Reviewing a helical minibinder against an AraC-family regulator

A tryptophan is the most distinctive residue of this site. It sits on a target helix with two histidines and an arginine close by, offering a binder a broad aromatic face that can also form a hydrogen bond. The target is a transcriptional regulator of the AraC family, from Pseudomonadota, and the sequence used may be one domain of it. Proteins of this family typically bind DNA through helix-turn-helix motifs.

Target sequence: MKNDSEIGLHCPDRRVVNAVGLMRQRTFEPGSIASIAQAIGTTERELTRLFRKHLRVAPLQYWRGMRLNTAKWMVVNSDRSITQIAYECGFTDSSHLIHWFKREYNVTPSKLRRLQSDFGVH

The starting design is a 90-residue minibinder that meets the target with its second and third helices.

Starting binder sequence: MESPEEILDRLERAIREGRSSEVLYLSQRLLRALQKKIDETGDEKAAELRREFIELYIEAEENYENGKISEDKEERYLEILREIRKILEG

Both the structures and the binding outcomes below were computed, by modelling each interface and scoring the model; nothing was measured.

In the starting model, helix 3 of the binder covered the target's Trp100, His96 and His99, with acidic residues near Arg64 and Arg103. Helix 2 lay along the target's loops around Pro30 and Thr92. Each step below made one substitution in the current lead, which at first was the starting design.

1. The binder bearing glutamate 65 to alanine was predicted to underperform the current lead, which stayed in place. Residue 65 is on helix 3, facing the target's Arg64 and Gln61. Glu65 had formed a salt bridge with Arg64, packed on Gln61 and hydrogen-bonded through its own backbone to Arg52. Ala65 kept the last two contacts but lost the salt bridge, probably because it has no charge to offer the arginine. Some contacts made by the binder's Ser21 and Glu61 also disappeared.

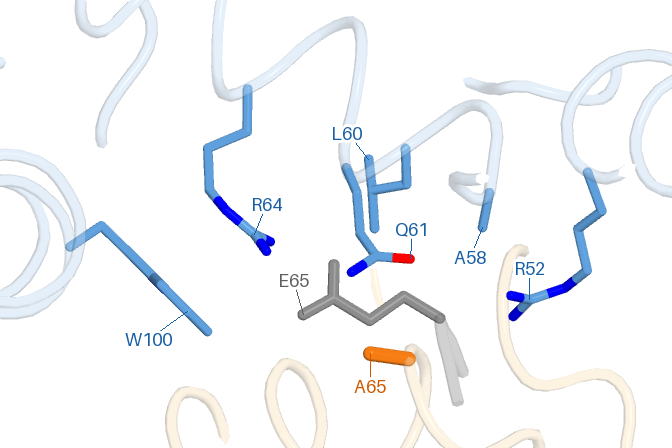
Glutamate 65 to alanine, with the old side chain in gray, the new one in orange and target residues including Arg64, Gln61 and Arg52 in blue. Only one of the repeated predictions is pictured each time, with dashes for its possible hydrogen bonds; a bond that most other predictions lack is treated as absent in the text.

2. Following glutamate 65 to arginine, the binder–target complex was predicted to show impaired binding, and the starting design remained the lead. Only the backbone hydrogen bond to the target's Arg52 survived at this position; the salt bridge with Arg64 and the packing on Gln61 were both gone. The likely reason is charge, since arginine puts a positive group where the target already has one. Contacts from the binder's Ser21 and Arg32 were lost as well.

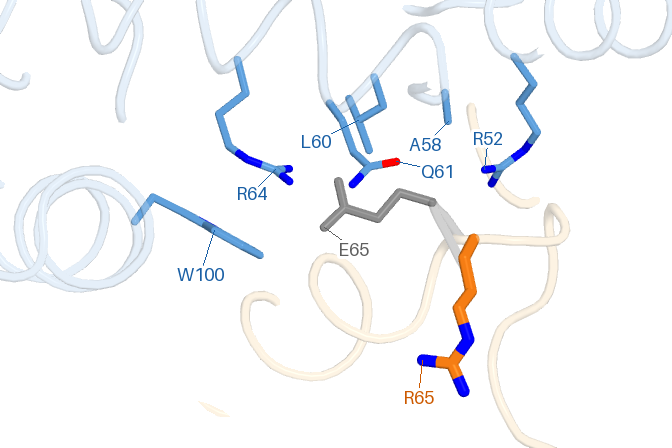
Glutamate 65 to arginine, near the target's Arg64, Gln61 and Arg52.

3. In the glutamate 61 to aspartate variant, the binder's predicted hold on the target was much weaker, so the lead did not change. Residue 61 is on helix 3, over the target's Trp100. Glu61 had packed on Leu60, His96 and Trp100 and hydrogen-bonded to both His96 and Trp100. Asp61 kept its contacts with Trp100 and gained a salt bridge with Arg64, but lost Leu60 and His96. Aspartate carries the same charge on a shorter side chain, which may explain the lost packing.

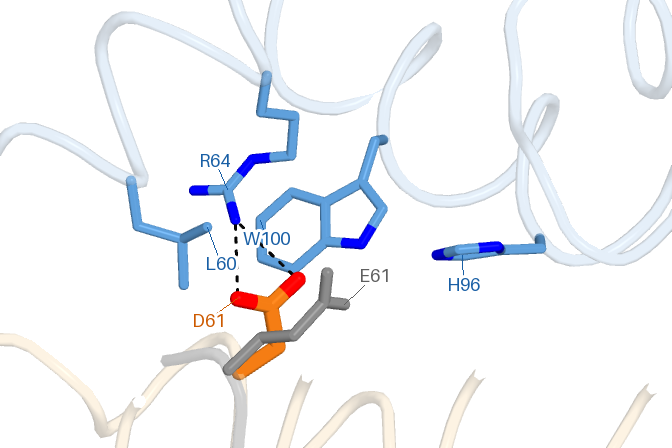
Glutamate 61 to aspartate in the starting design, with the target's Leu60, Arg64, His96 and Trp100.

4. Glutamine 28 to alanine, applied to this binder, yielded a predicted tighter binder of the target and became the current lead. Residue 28 is on helix 2, beside the target's loops. Gln28 had packed on Thr92, whereas Ala28 packed on Pro30; a small nonpolar side chain plausibly suits a proline. Elsewhere, the binder's Arg32 gained a hydrogen bond to the backbone of Tyr87, and Arg50 gained one to the backbone of Thr92. The model does not show how much each change contributed.

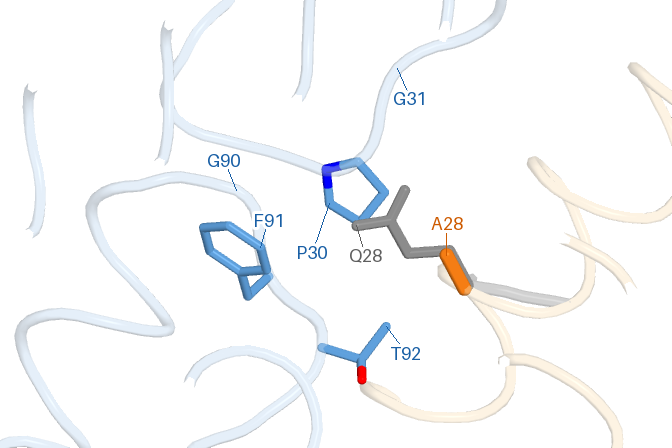
Glutamine 28 to alanine, beside the target's Pro30, Phe91 and Thr92.

5. The binder bearing isoleucine 58 to alanine was predicted to underperform the current lead by a wide margin, and the Ala28 design was kept. Residue 58 is on helix 3, where Ile58 had packed on the target's His96, His99 and Trp100. Ala58 made no steady contact with the target, probably because its side chain is too small to fill the same space. A new contact between the binder's Glu65 and Leu60 did not make up for this.

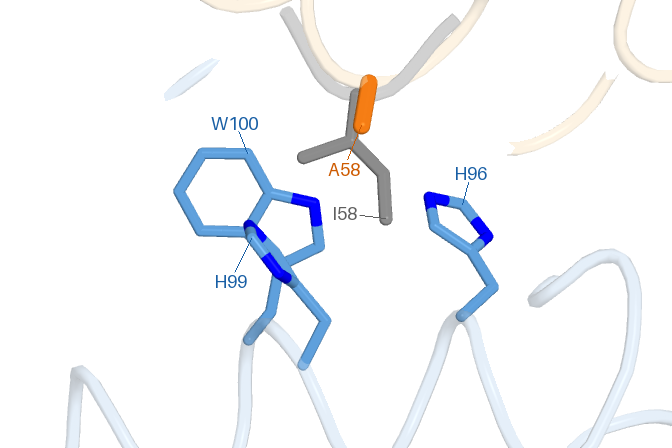
Isoleucine 58 to alanine, facing the target's His96, His99 and Trp100.

6. Following lysine 68 to isoleucine, the binder–target complex was predicted to show essentially unchanged binding, and the lead was retained. Residue 68 is in a loop of the binder and had no steady contact with the target either before or after the substitution. That fits the flat result: a change from charged to greasy has little to act on where no partner is near.

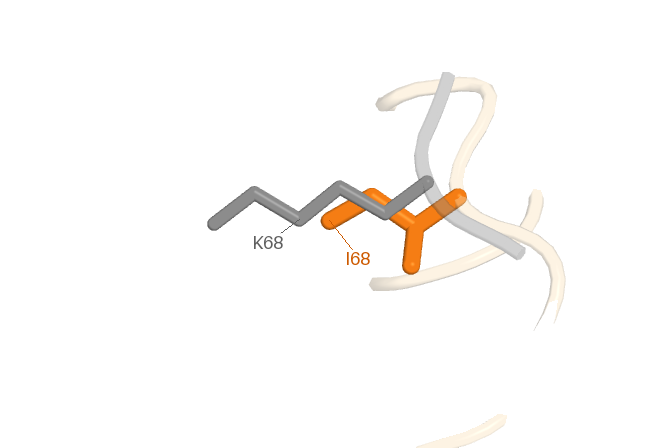
Lysine 68 to isoleucine, with no target residue close enough to be drawn.

7. In the arginine 50 to proline variant, the binder's predicted hold on the target was much weaker, and the lead stayed as it was. Residue 50 is on helix 3, next to the target's loop at Thr92 and Asp93. Arg50 had formed a salt bridge with Asp93, packed on it and hydrogen-bonded to the backbone of Thr92. Pro50 made no steady contact, and it has no positive charge to pair with the aspartate. New contacts from the binder's Ile54 and Glu65 did not compensate.

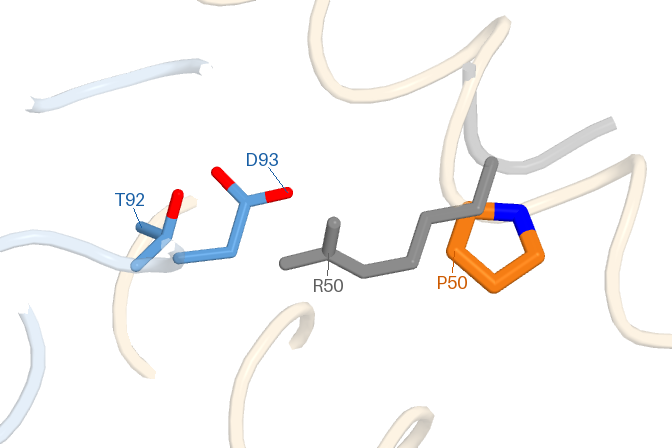
Arginine 50 to proline, next to the target's Thr92 and Asp93.

8. Serine 21 to isoleucine, applied to this binder, yielded a predicted looser binder of the target, and the lead was unchanged. Residue 21 is on helix 2, near the target's Ile33, Ala34 and Glu44. Ser21 had hydrogen-bonded to the backbone of Ala34 and to Glu44. Ile21 packed on Ile33 instead, and the binder's Tyr64 also lost its hydrogen bond to Glu44. Isoleucine's side chain cannot hydrogen-bond, so the new nonpolar contact probably came at the expense of polar ones.

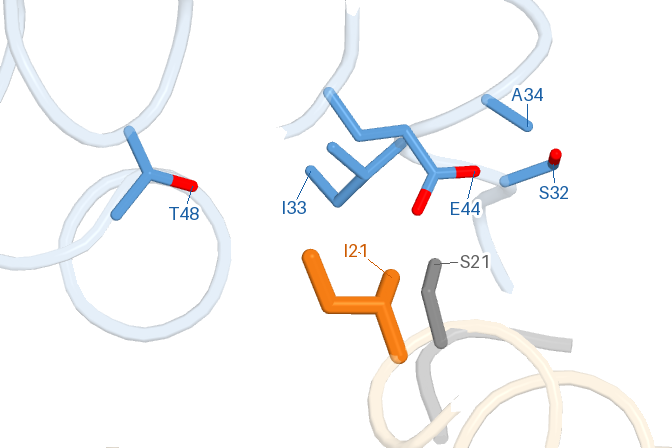
Serine 21 to isoleucine, near the target's Ile33, Ala34 and Glu44.

9. The binder bearing tyrosine 57 to arginine was predicted to underperform the current lead by a wide margin, and was not carried forward. Residue 57 is on helix 3, where Tyr57 had packed on the target's His96. Arg57 made only slight contact with that histidine, perhaps because it lacks an aromatic ring to lay against it. The binder's Glu61 gained a salt bridge with Arg64, while its Arg32 lost packing on Tyr87.

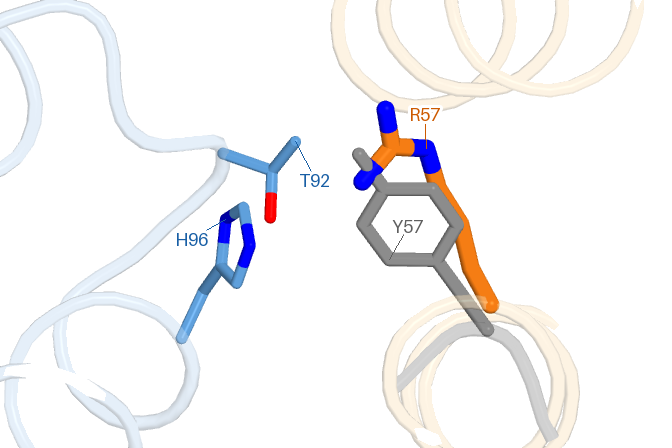
Tyrosine 57 to arginine, beside the target's His96 and Thr92.

10. Following glutamate 61 to aspartate, now in the Ala28 background, the binder–target complex was again predicted to show badly impaired binding, and the lead held. This time Asp61 kept its hydrogen bonds to both His96 and Trp100 and gained a salt bridge with Arg64, yet it no longer packed on His96 or Leu60. The shorter acid remains the likeliest reason. Contacts around the binder's Tyr64 and Glu65 also shifted, including the loss of Glu65's salt bridge with Arg64.

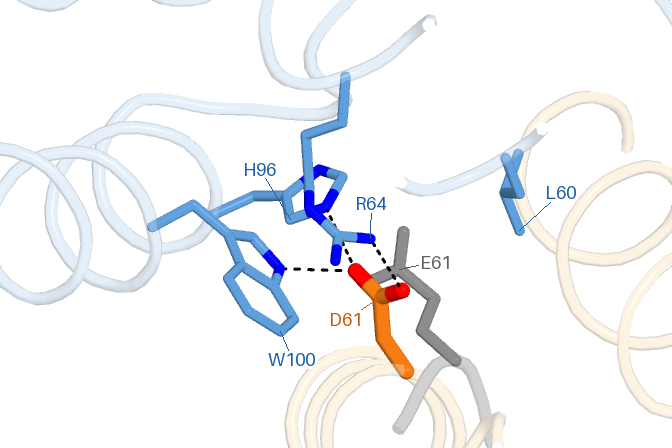
Glutamate 61 to aspartate in the Ala28 background, with the target's Leu60, Arg64, His96 and Trp100.

11. In the isoleucine 58 to serine variant, the binder's predicted hold on the target was much weaker, leaving the lead in place. The packing of Ile58 on the target's His96, His99 and Trp100 vanished, and Ser58 made no steady contact. Serine is both smaller and more polar than isoleucine, a poor match for a spot filled by nonpolar packing. The binder's Ser21 gained packing on Ile33 and its Glu61 a salt bridge with Arg64, without rescuing the prediction.

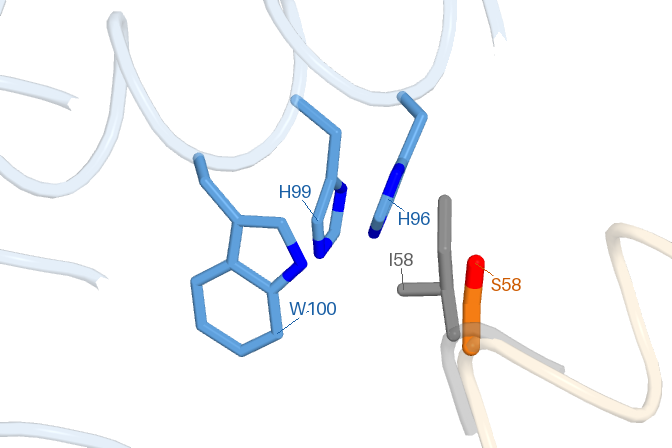
Isoleucine 58 to serine in the Ala28 background, with the target's His96, His99 and Trp100.

12. Glutamate 61 to leucine, applied to this binder, yielded a predicted much looser binder of the target, and the lead stayed. The modelling did not settle on a trustworthy placement for this variant, so its new contacts cannot be read. What can be said is that leucine has neither the charge nor the hydrogen-bonding ability that Glu61 had used with His96 and Trp100, which may account for the drop.

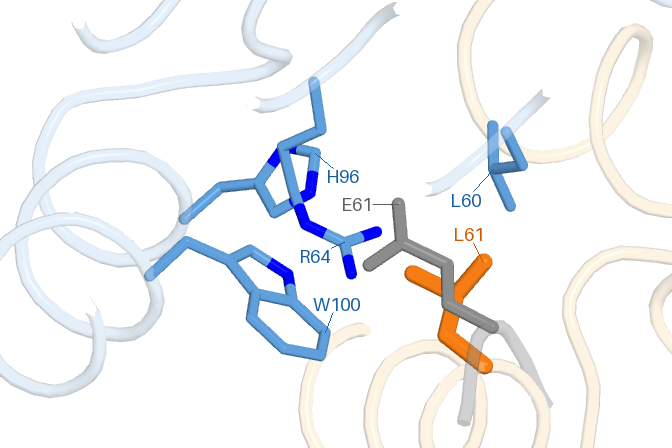
Glutamate 61 to leucine, laid onto the earlier design's pose near the target's Leu60, Arg64, His96 and Trp100.

13. The binder bearing isoleucine 54 to leucine was predicted to outperform the current lead and replaced it. Residue 54 is on helix 3, one turn before Ile58. Ile54 had packed on the target's His96; Leu54 packed on both His96 and Ser95. The two side chains are equally nonpolar but branch differently, so a better fit in shape is the plausible reason. The lead now carried Ala28 and Leu54.

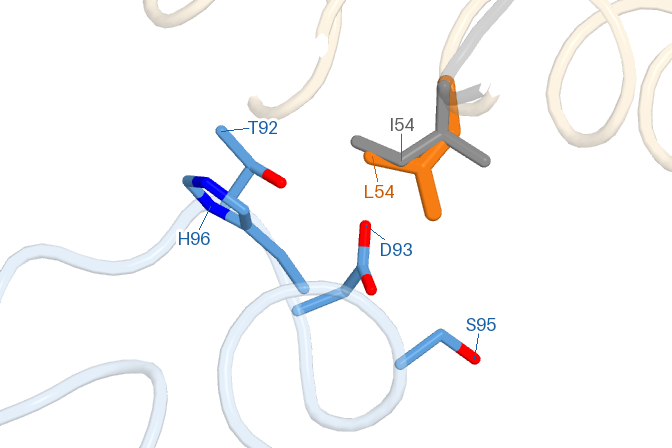
Isoleucine 54 to leucine, near the target's Ser95 and His96.

14. Following arginine 50 to leucine, the binder–target complex was predicted to show impaired binding, and the Ala28, Leu54 design remained the lead. Leu50 only grazed the target's Asp93, losing the salt bridge and the hydrogen bond to the backbone of Thr92. As with proline, the missing positive charge is the probable cause. New packing by the binder's Gln35 on Asp93 and Tyr64 on Ile33 did not offset it.

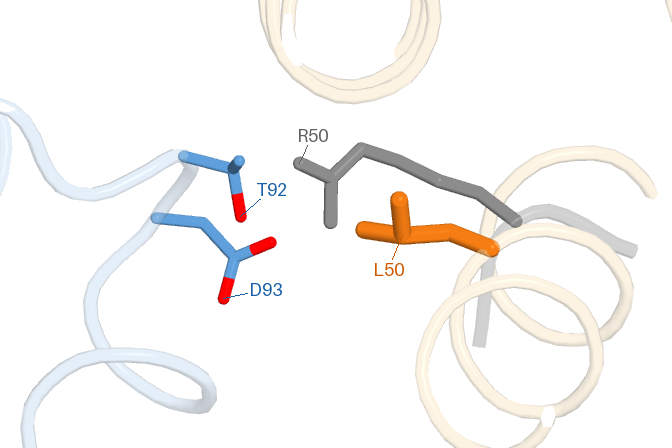
Arginine 50 to leucine, next to the target's Thr92 and Asp93.

15. In the isoleucine 58 to asparagine variant, the binder's predicted hold on the target was much weaker, and the lead was kept. In this lead Ile58 packed on the target's His96 and His99. Asn58 still packed on His99 and added a hydrogen bond to Trp100, but lost His96. Its polar side chain probably suits this nonpolar contact poorly, even with the extra hydrogen bond.

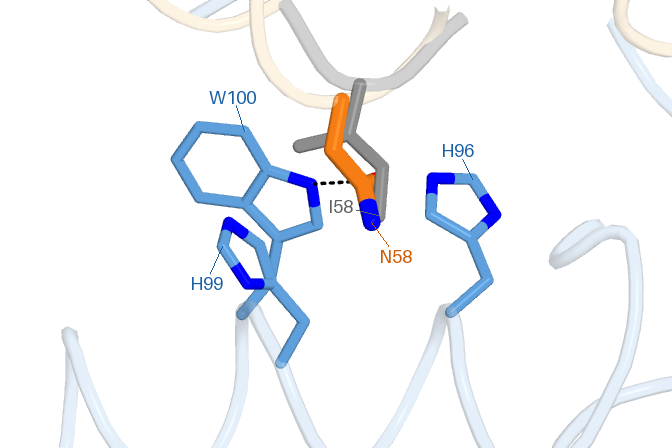
Isoleucine 58 to asparagine, facing the target's His96, His99 and Trp100.

16. Isoleucine 58 to leucine, applied to this binder, yielded a predicted looser binder of the target, and the lead did not change. Leu58 kept its packing on His99 but lost His96, and the neighboring Leu54 lost its contacts with both Ser95 and His96. Leucine matches isoleucine in size and polarity, so the difference in branching is the likely culprit.

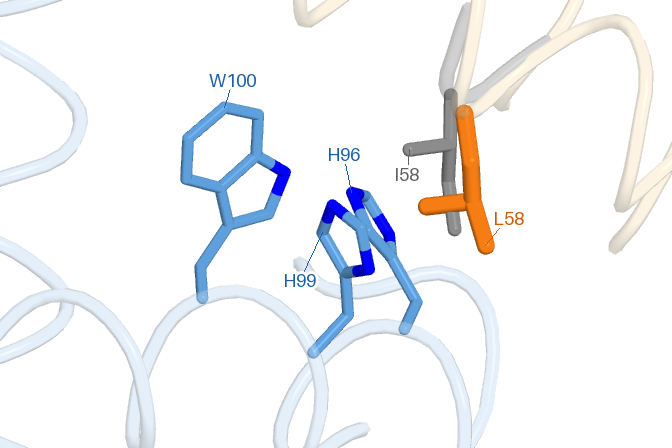
Isoleucine 58 to leucine, facing the target's His96, His99 and Trp100.

17. The binder bearing isoleucine 58 to serine, now alongside Leu54, was predicted to underperform the current lead by a wide margin, and the lead stood. Ser58 only skimmed His96, His99 and Trp100. The binder's Arg50 lost its hydrogen bond to the backbone of Thr92, and Leu54 lost its packing on Ser95. As in the earlier background, serine probably provides too little nonpolar bulk.

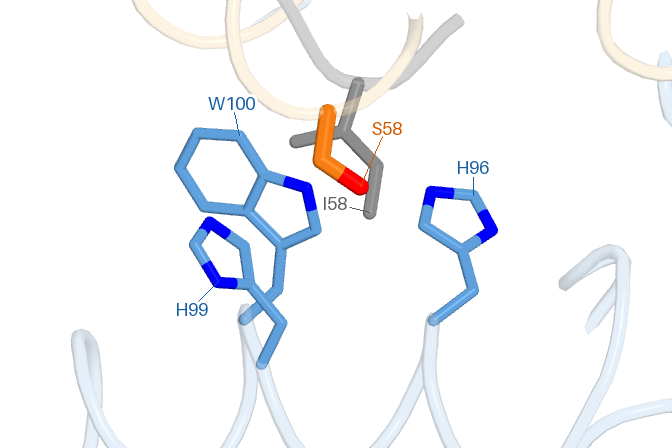
Isoleucine 58 to serine in the Ala28, Leu54 background, with the target's His96, His99 and Trp100.

18. Following arginine 50 to tyrosine, the binder–target complex was predicted to show impaired binding, and the lead was again retained. Tyr50 still packed on the target's Asp93 and hydrogen-bonded to it, but the salt bridge and the hydrogen bond to the backbone of Thr92 were gone. A neutral side chain probably cannot replace arginine's charge beside an aspartate. On helix 2, Ala28 and Arg32 also lost contacts with Pro30, and Arg32 lost its hydrogen bond to Tyr87.

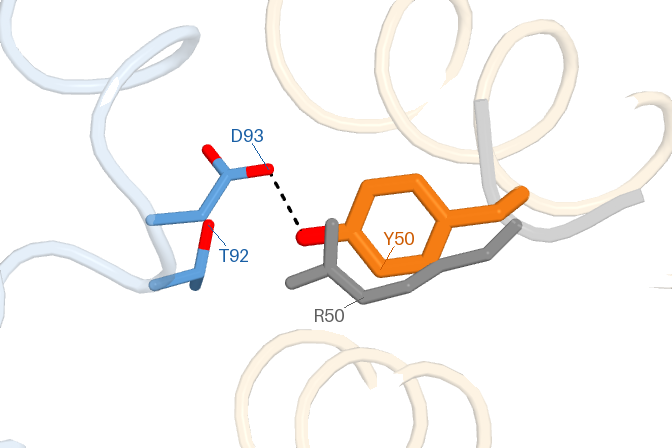
Arginine 50 to tyrosine, next to the target's Thr92 and Asp93.

The overall best was therefore the starting design with two substitutions, glutamine 28 to alanine and isoleucine 54 to leucine. It was predicted to bind far better than the starting design.

Final binder sequence: MESPEEILDRLERAIREGRSSEVLYLSARLLRALQKKIDETGDEKAAELRREFLELYIEAEENYENGKISEDKEERYLEILREIRKILEG

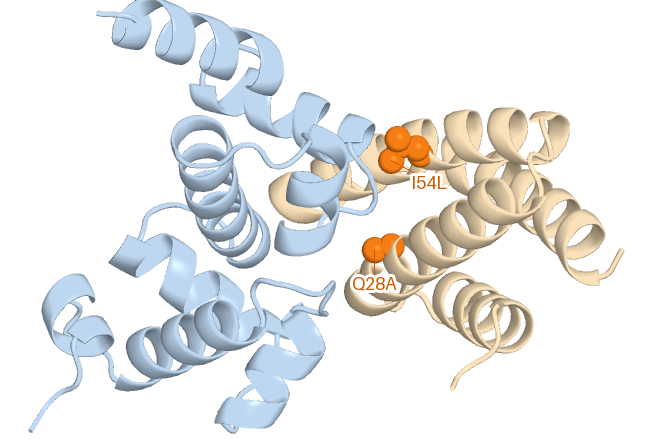
The whole final complex, with the target in pale blue, the binder in pale orange and the side chains that differ from the start, Ala28 and Leu54, as orange spheres.

What this target wants from a binder, as far as the predictions go, is a helix that combines close nonpolar packing with well-placed charges. Over the target's His96 and His99, they favored isoleucine at binder position 58: alanine, serine and asparagine all fell far behind, and even leucine lost ground. At position 54, leucine was favored over isoleucine, so similar nonpolar residues are not interchangeable here. At position 57, tyrosine was strongly favored over arginine against His96.

Beside Trp100 and His96, the predictions favored glutamate at position 61, with its full length as well as its charge; neither aspartate nor leucine was an adequate substitute. Glutamate was also favored at position 65, near the target's Arg64, where a neutral or positive side chain is best avoided. Near Asp93, arginine was favored at position 50 over leucine, tyrosine and, by the widest margin, proline, which is also a risky choice within a helix.

On helix 2, serine was favored over isoleucine at position 21, where it can hydrogen-bond near Ala34. Alanine was favored over glutamine at position 28, though other contacts shifted in the same step, so the reason is less certain. Tyr25, Leu31, Arg32, Glu62 and Tyr64 also touch the target in the final model, but none was substituted, so their importance is untested even by prediction. Position 68, away from the interface, appeared tolerant in the one change tried.